# Reshaping a nanobody against a phage connector protein

A phenylalanine sits on a helix of the target, its ring flanked by small hydrophobic residues, with a tyrosine and a glutamate elsewhere on the same surface. The target is a phage gp6-like head-tail connector protein from Eubacteriales, or possibly one domain of it, and the binder is a nanobody. Every structure and binding outcome here comes from computation, not measurement.

Target sequence: MTVSLEEVKLYLRVDSNEEDELITSFIFTIEELCEGVLRRPLTEFAIVPETIKQAILYGVGCLYEQREIADIKAILVFLKSVLFSYRQEEW

Starting nanobody: QVQLVESGGGLVQAGGSLRLSCAASGYTDSLEAMGWFRQAPGKEREGVAAMSVSGRYTLYADSVKGRFTISRDKGKNTVYLQMDSLKPEDTATYYCAAVEVTYSGETFIHWGQGTQVTVSS

Folding the sequences together gives this model.
Amino acid sequence: MTVSLEEVKLYLRVDSNEEDELITSFIFTIEELCEGVLRRPLTEFAIVPETIKQAILYGVGCLYEQREIADIKAILVFLKSVLFSYRQEEW
Amino acid sequence: QVQLVESGGGLVQAGGSLRLSCAASGYTDSLEAMGWFRQAPGKEREGVAAMSVSGRYTLYADSVKGRFTISRDKGKNTVYLQMDSLKPEDTATYYCAAVEVTYSGETFIHWGQGTQVTVSS
């Protein structure tokens, strides 16, 4: 994981461990979305740019507050646009 | 039927400030996010700033981070973009966008008509 569970819990202002599995699943989901937008794995970055980390935190925040009604397409609207400059060109 | 009405664009000198506003209205389903895009002539429309439905989570493009601030009016469906330290490269038509998820689970992106921002050197 590019962001830790502890970082995400601090961002969400969550103090308990009861939702750890749920929040972890949100992190994986958003990281996977970001890799699709970037067209490369996050592990290719020696140091992940702060903007990419903030995009991951934003996406997890949206999933956390919307839960069952969260729509990945809605989250992608802004992620694609903000991460465009980090996207790998394809050959 | 979400409708978006933008205002606040204009002509400003480099280094100046503008505040855009976007009022959302409608009789159906909750919005999930609101934000701003911009498009300069000959370029693709690009995202500038986004805000989650609660207003708690925000995201900015690198080119505007630290200069632009998205905010909302408590108790109204109005979202603002405060644009400070404006540069000529910020010249574009700015569009408000709102993402709606209907009761049936369909996703719609609603666009405002756009407001022109021109930054002179």

Numbering runs sequentially along each chain, without an antibody scheme. That phenylalanine is target F78, which meets binder A33, F37 and A50. The starting design is the first running best.

## 1. Positions 57, 59, 107 and 109

This variant changes Y to R at position 57, L to G at 59, T to S at 107 and I to Y at 109. The changes seem to hurt predicted binding.

In CDR2, binder Y57 lies against target Y11, L12, Y58, G61 and E65, and binder L59 against target Q54, A55, Y58 and V82. In CDR3, T107 hydrogen-bonds to target D71 and I109 touches target V77. The variant has no reliable pose, perhaps because arginine and glycine give up so much hydrophobic packing.

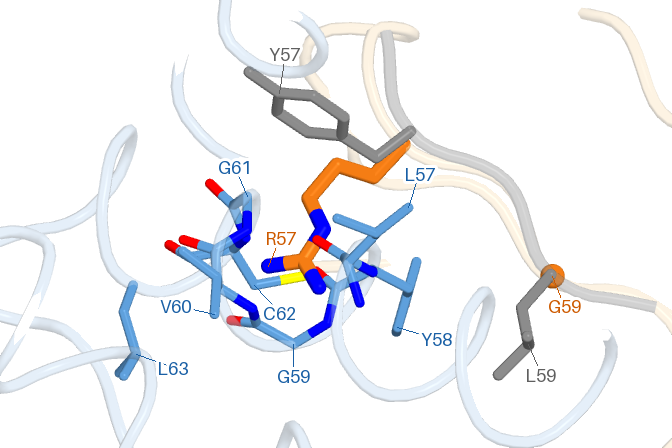
Y to R at 57 and L to G at 59, overlaid on the earlier pose near target Y58 and G61, with old side chains gray, new ones orange and target residues blue. The close-ups each come from a single predicted structure, whose polar contacts are dashed; only those that persist from model to model count as bonds in the text.

## 2. Positions 53 and 57

If V to I at position 53 and Y to N at 57 are applied, binding is predicted to go down.

Binder V53, in CDR2, only grazes target E65 and Q66. No dependable pose emerges. Asparagine is short and polar, so it probably cannot cover the patch around target Y11 and L12 as tyrosine does.

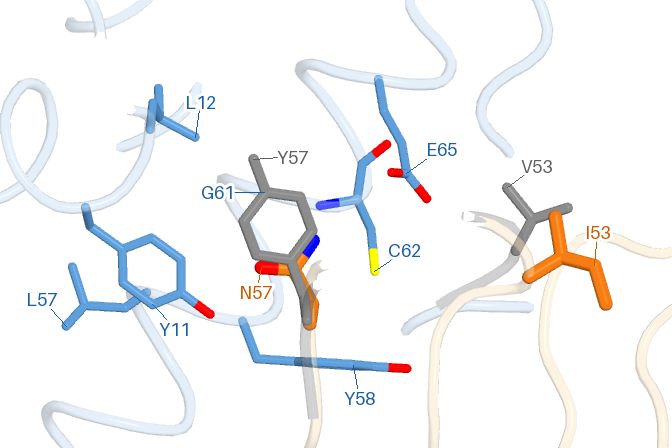
Y to N at 57 and V to I at 53, overlaid on the earlier pose near target Y11, L12 and E65.

## 3. Positions 33 and 50

Predicted consequence of A to K at position 33 and A to V at 50: weakened binding.

Both alanines, in CDR1 and CDR2 respectively, rest on target F78, and A50 also meets target Y58. The variant finds no convincing placement. Larger side chains may crowd these rings, and lysine would bring a charge against them.

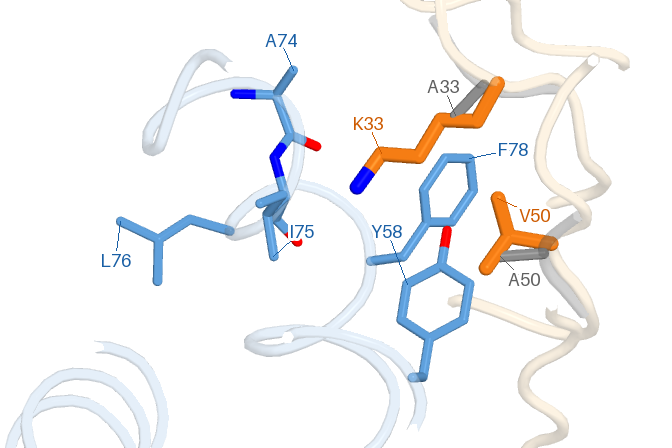
A to K at 33 and A to V at 50, overlaid on the earlier pose near target Y58 and F78.

## 4. Positions 52, 57, 58 and 101

Here the changes are S to K at position 52, Y to K at 57, T to S at 58 and V to T at 101. Together they seem to hurt modelled binding.

Binder S52 hydrogen-bonds to target E65, T58 brushes target Y58, and V101 in CDR3 rests on target D71. Lysines might seem suited to the glutamate, but the pose becomes uncertain. Opposite charge may not make up for losing a short hydrogen bond and the Y57 ring.

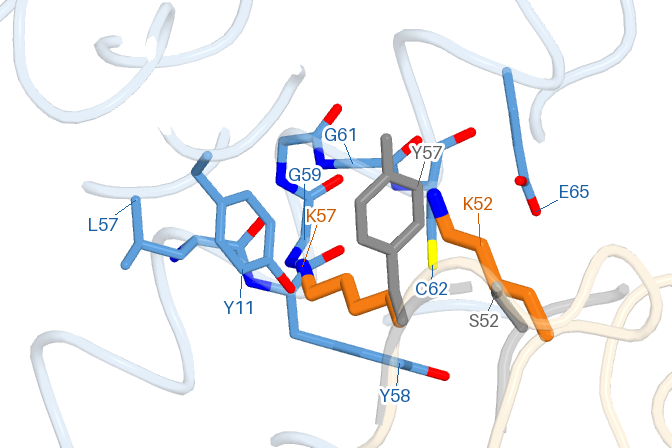
Y to K at 57 and S to K at 52, overlaid on the earlier pose near target Y11, Y58 and E65.

## 5. Positions 34 and 35

With M to L at position 34 and G to R at 35, binding is expected to go down.

Both CDR1 residues lie just at the edge of target F78. No reliable complex is modelled. Replacing glycine with a long, charged side chain plausibly demands room that is not there.

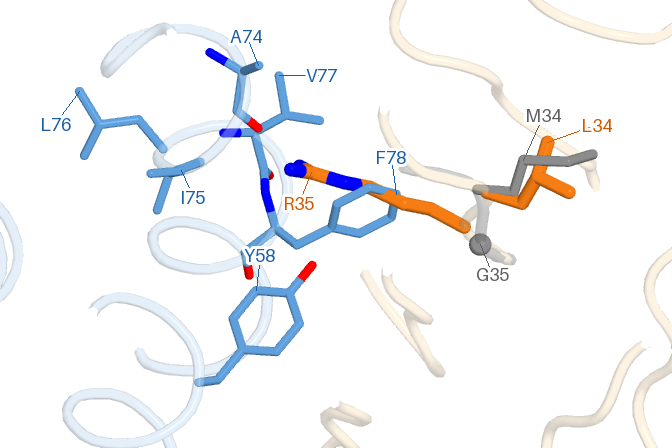
G to R at 35 and M to L at 34, overlaid on the earlier pose near target F78.

## 6. Positions 35 and 59

Computed consequence of G to I at position 35 and L to F at 59: weakened binding.

Both replacements are hydrophobic, yet the pose is uncertain. Shape may be the problem: isoleucine adds bulk near target F78, and a rigid ring may not fit where leucine nestles among target A55, Y58 and V82.

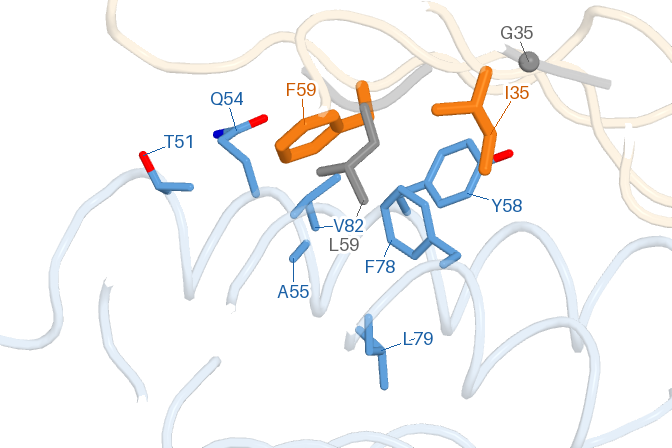
L to F at 59 and G to I at 35, with target A55, Y58, F78 and V82.

## 7. Positions 35 and 57

Changing G to E at position 35 and Y to V at 57 seems to hurt predicted binding.

The variant has no settled placement. Glutamate would put a charge near target F78, while valine probably lacks the reach to span target Y11 to E65. Either could be responsible.

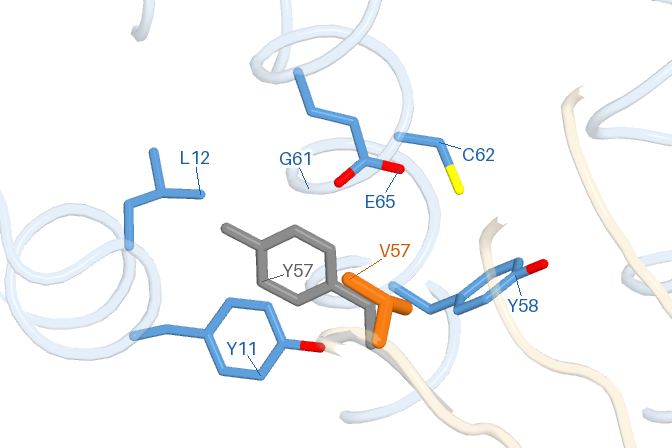
Y to V at 57, overlaid on the earlier pose near target Y11, L12 and E65.

## 8. Positions 50, 99, 105 and 107

If A to G at position 50, V to I at 99, G to K at 105 and T to L at 107 are applied, binding is predicted to go up sharply. This becomes the running best.

In CDR3, L107 trades threonine's hydrogen bond to target D71 for packing against target K73, A74 and V77. I99 keeps valine's contacts with target A74 and V77. K105 forms a backbone hydrogen bond with target K73, where glycine only skimmed target D71.

In CDR2, G50 eases away from target Y58 and F78, and V53 gains contact with target Q66. Fuller hydrophobic coverage of the helix is a plausible explanation, though no change is tested alone.

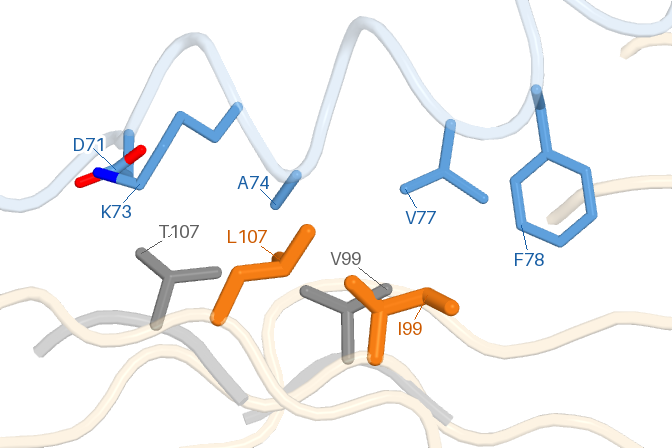
V to I at 99 and T to L at 107, with target K73, A74 and V77.

## 9. Positions 52 and 107

Predicted consequence of S to G at position 52 and L to I at 107: weakened binding.

G52 loses the hydrogen bond to target E65 and only brushes target Y58 and C62, although binder S54 now leans on that glutamate. I107 retains target K73 but loses A74 and V77. Isoleucine branches closer to the backbone than leucine, which may limit its reach.

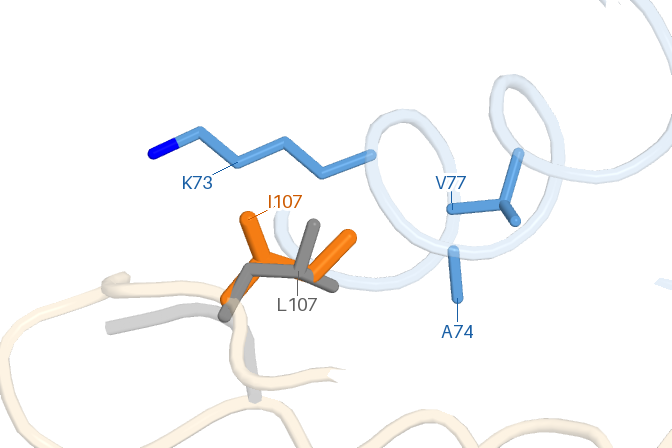
L to I at 107, with target K73, A74 and V77.

## 10. Positions 51, 58, 99 and 107

This variant changes M to Y at position 51, T to S at 58, I to R at 99 and L to V at 107. The set seems to hurt predicted binding badly.

Binder M51 and T58 make only glancing contacts, whereas I99 and L107 cover target A74 and V77. No trustworthy pose remains. A charge at 99 and a shorter side chain at 107 probably suit that nonpolar patch poorly.

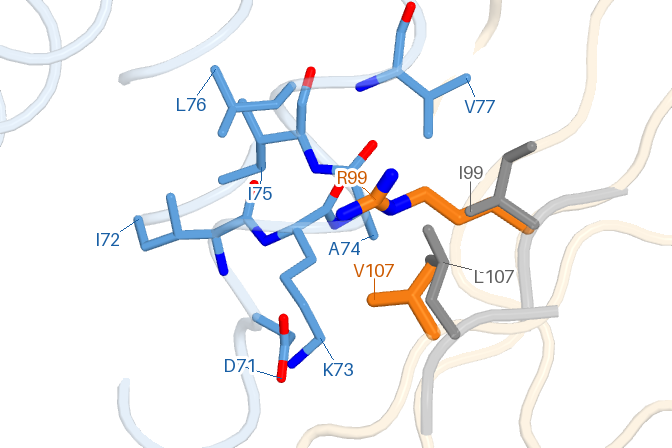
I to R at 99 and L to V at 107, overlaid on the earlier pose near target K73, A74 and V77.

## 11. Positions 35 and 52

With G to D at position 35 and S to Y at 52, binding is expected to go down.

The nanobody adopts a different pose. D35, replacing the glycine near target F78, touches target A46 and hydrogen-bonds to its backbone. Y52 leaves target E65 for I47, E50 and K53, and hydrogen-bonds to the backbone of target V48. The new contacts may simply reflect displacement from a better-fitting arrangement.

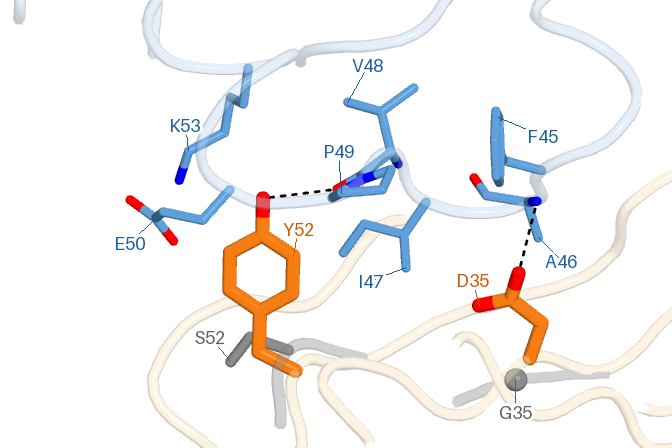
S to Y at 52 and G to D at 35 near target A46, I47 and E50, with the old binder overlaid on the new pose.

## 12. Positions 32, 54, 57 and 101

Computed consequence of E to D at position 32, S to L at 54, Y to W at 57 and V to R at 101: greatly weakened binding.

In the running best, E32 in CDR1 hydrogen-bonds to target Q66 and touches target A74, while S54 hydrogen-bonds to target E65. The variant cannot be placed reliably. Leucine has no hydroxyl to offer, tryptophan may fit the Y57 site poorly, and arginine near target D71 brings no evident rescue.

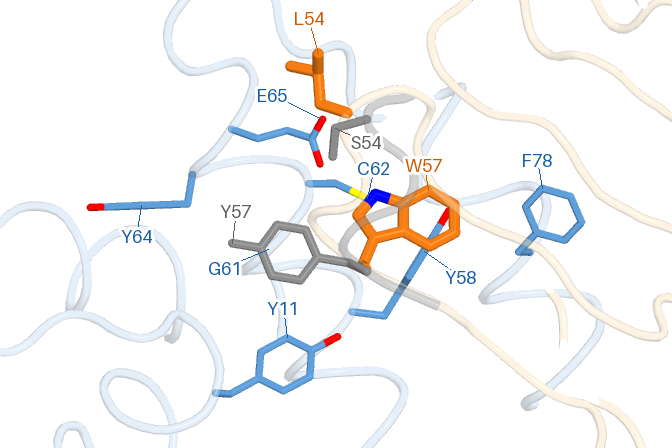
Y to W at 57 and S to L at 54, overlaid on the earlier pose near target Y11 and E65.

## 13. Positions 32 and 105

Changing E to Y at position 32 and K to L at 105 seems to hurt modelled binding severely.

The pose becomes uncertain. Tyrosine may sit awkwardly beside target Q66. Binder K105's hydrogen bond with target K73 involves backbone, so the contacts do not show why leucine would matter.

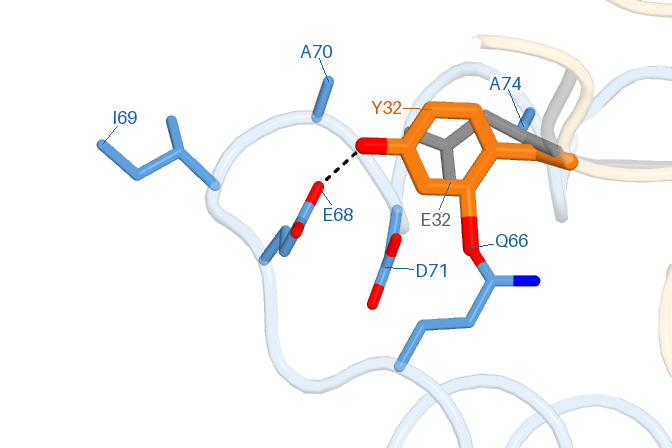
E to Y at 32, with target Q66, I69 and A74.

## 14. Positions 28, 53, 57 and 105

If T to I at position 28, V to A at 53, Y to F at 57 and K to L at 105 are applied, binding is predicted to fall steeply.

Binder T28, in CDR1, has no lasting target contact. Alanine shortens the side chain touching target Q66, and phenylalanine keeps the ring at 57 without its hydroxyl. No clear pose results, but with leucine again at 105, the hydroxyl cannot be singled out.

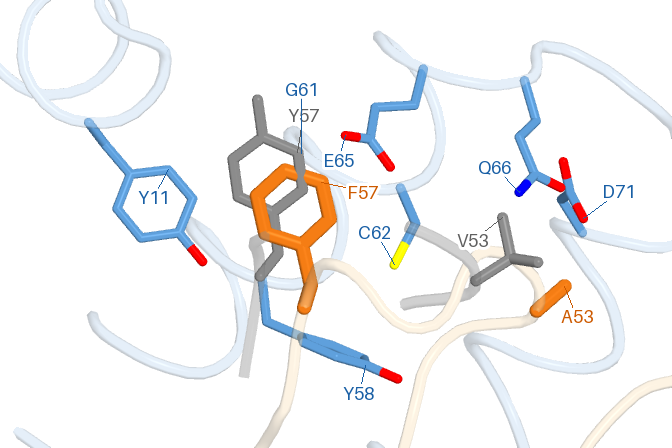
Y to F at 57 and V to A at 53, with target Y11, E65 and Q66.

## 15. Positions 29 and 32

Predicted consequence of D to S at position 29 and E to R at 32: strengthened binding. This becomes the running best.

R32 retains contact with target A74, has a backbone hydrogen bond with target Q66, and adds a hydrogen bond to the backbone of target I69. Binder V53 loses its packing on target Q66. Position 29, in CDR1, makes no steady contact before or after.

Arginine's long hydrogen-bond donor plausibly suits this target loop. Both changes also remove negative charge facing an acidic target, so both may contribute.

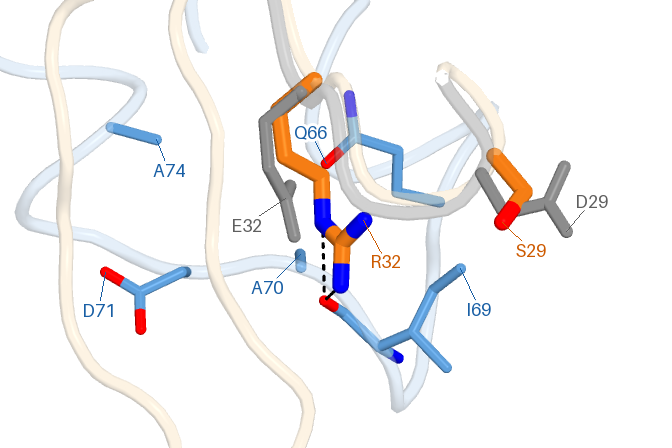
E to R at 32 and D to S at 29, with target Q66, I69 and A74.

## 16. Positions 32 and 99

Changing R to L at position 32 and I to L at 99 seems to hurt predicted binding badly.

No dependable pose survives. Leucine's side chain cannot hydrogen-bond to the backbone of target I69. At 99, it may fit target A74 and V77 less well than valine and isoleucine, which both branch near the backbone.

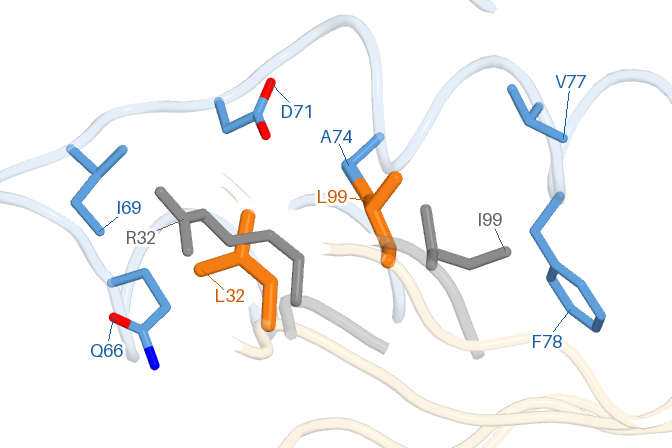
R to L at 32 and I to L at 99, with target I69, A74 and V77.

## 17. Positions 50, 59, 105 and 107

With G to W at position 50, L to K at 59, K to L at 105 and L to F at 107, binding is expected to drop sharply.

In the running best, binder L59 also reaches target F78 and L79, L107 rests on target K73 and A74, and K105 only skims the target. The variant has no reliable placement. Lysine at 59 would bury a charge, and the added rings may crowd the helices.

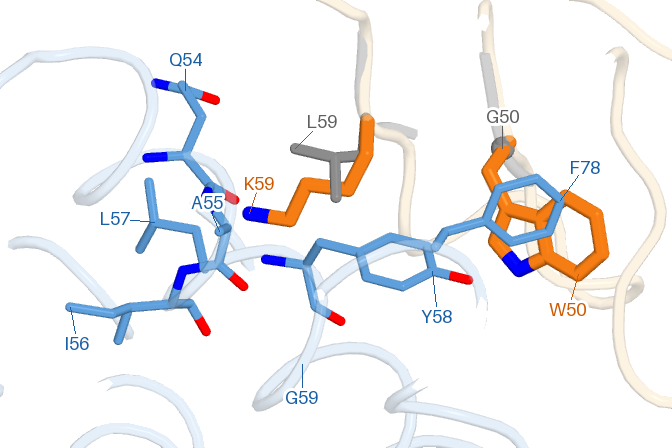
L to K at 59 and G to W at 50, overlaid on the earlier pose near target A55, Y58 and F78.

## 18. Positions 50, 54, 101 and 109

Computed consequence of G to F at position 50, S to A at 54, V to A at 101 and I to V at 109: greatly weakened binding.

F50 packs against target F78 and V82, while binder Y57 gains target Y58 and I99 gains target F78. However, binder L59 loses target F78 and L79, and framework D62 loses its packing on target Y86. The new ring may displace its neighbours.

A54 lacks serine's hydroxyl but touches target E65 and has a backbone hydrogen bond with it. A101 still meets target D71, whereas V109 loses hold of target V77.

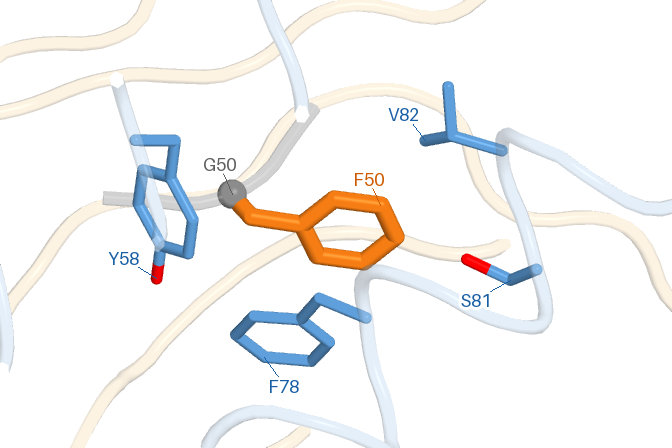
G to F at 50, with target Y58, F78 and V82.

## The best design

The overall best is variant 15, which adds S29 and R32 to the G50, I99, K105 and L107 of variant 8. It is predicted to bind far better than the start, with moderate confidence in the modelled interface.

Final sequence: QVQLVESGGGLVQAGGSLRLSCAASGYTSSLRAMGWFRQAPGKEREGVAGMSVSGRYTLYADSVKGRFTISRDKGKNTVYLQMDSLKPEDTATYYCAAIEVTYSKELFIHWGQGTQVTVSS

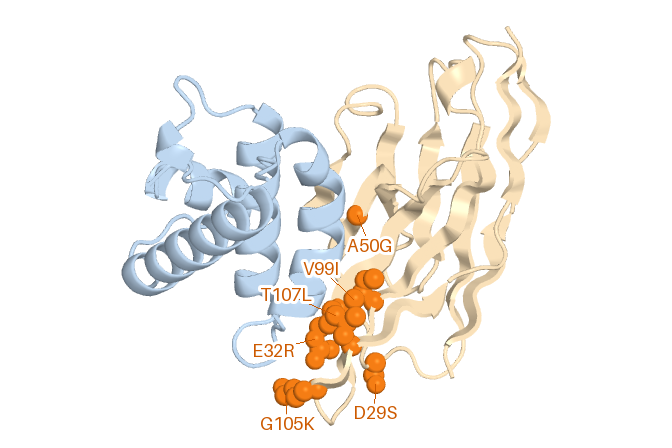
The final complex, with the target pale blue, the binder pale orange and side chains that differ from the start as orange spheres.

## What this target wants

The predictions favor small binder residues around target F78: A33, G35 and glycine or alanine at 50. Beside them, L59 fits among target A55, Y58, F78, L79 and V82, and Y57 covers the patch by target Y11 and L12. In the framework, F37 meets target F78, G47 has a backbone hydrogen bond with target S81, and D62 hydrogen-bonds to target T51 and Y86.

Along target K73, A74 and V77, the predictions favor aliphatic side chains: I99, L107 and I109. The polar edge suits hydrogen-bond donors, with S52 and S54 at target E65, R56 forming a salt bridge to that glutamate, and R32 reaching the backbone of target I69.

They disfavor bulk at 35 and 50, charge at 33, 59 and 99, leucine at 105, and every replacement tried at 52, 57 and 59. Because the changes always come in groups, these preferences remain inferences.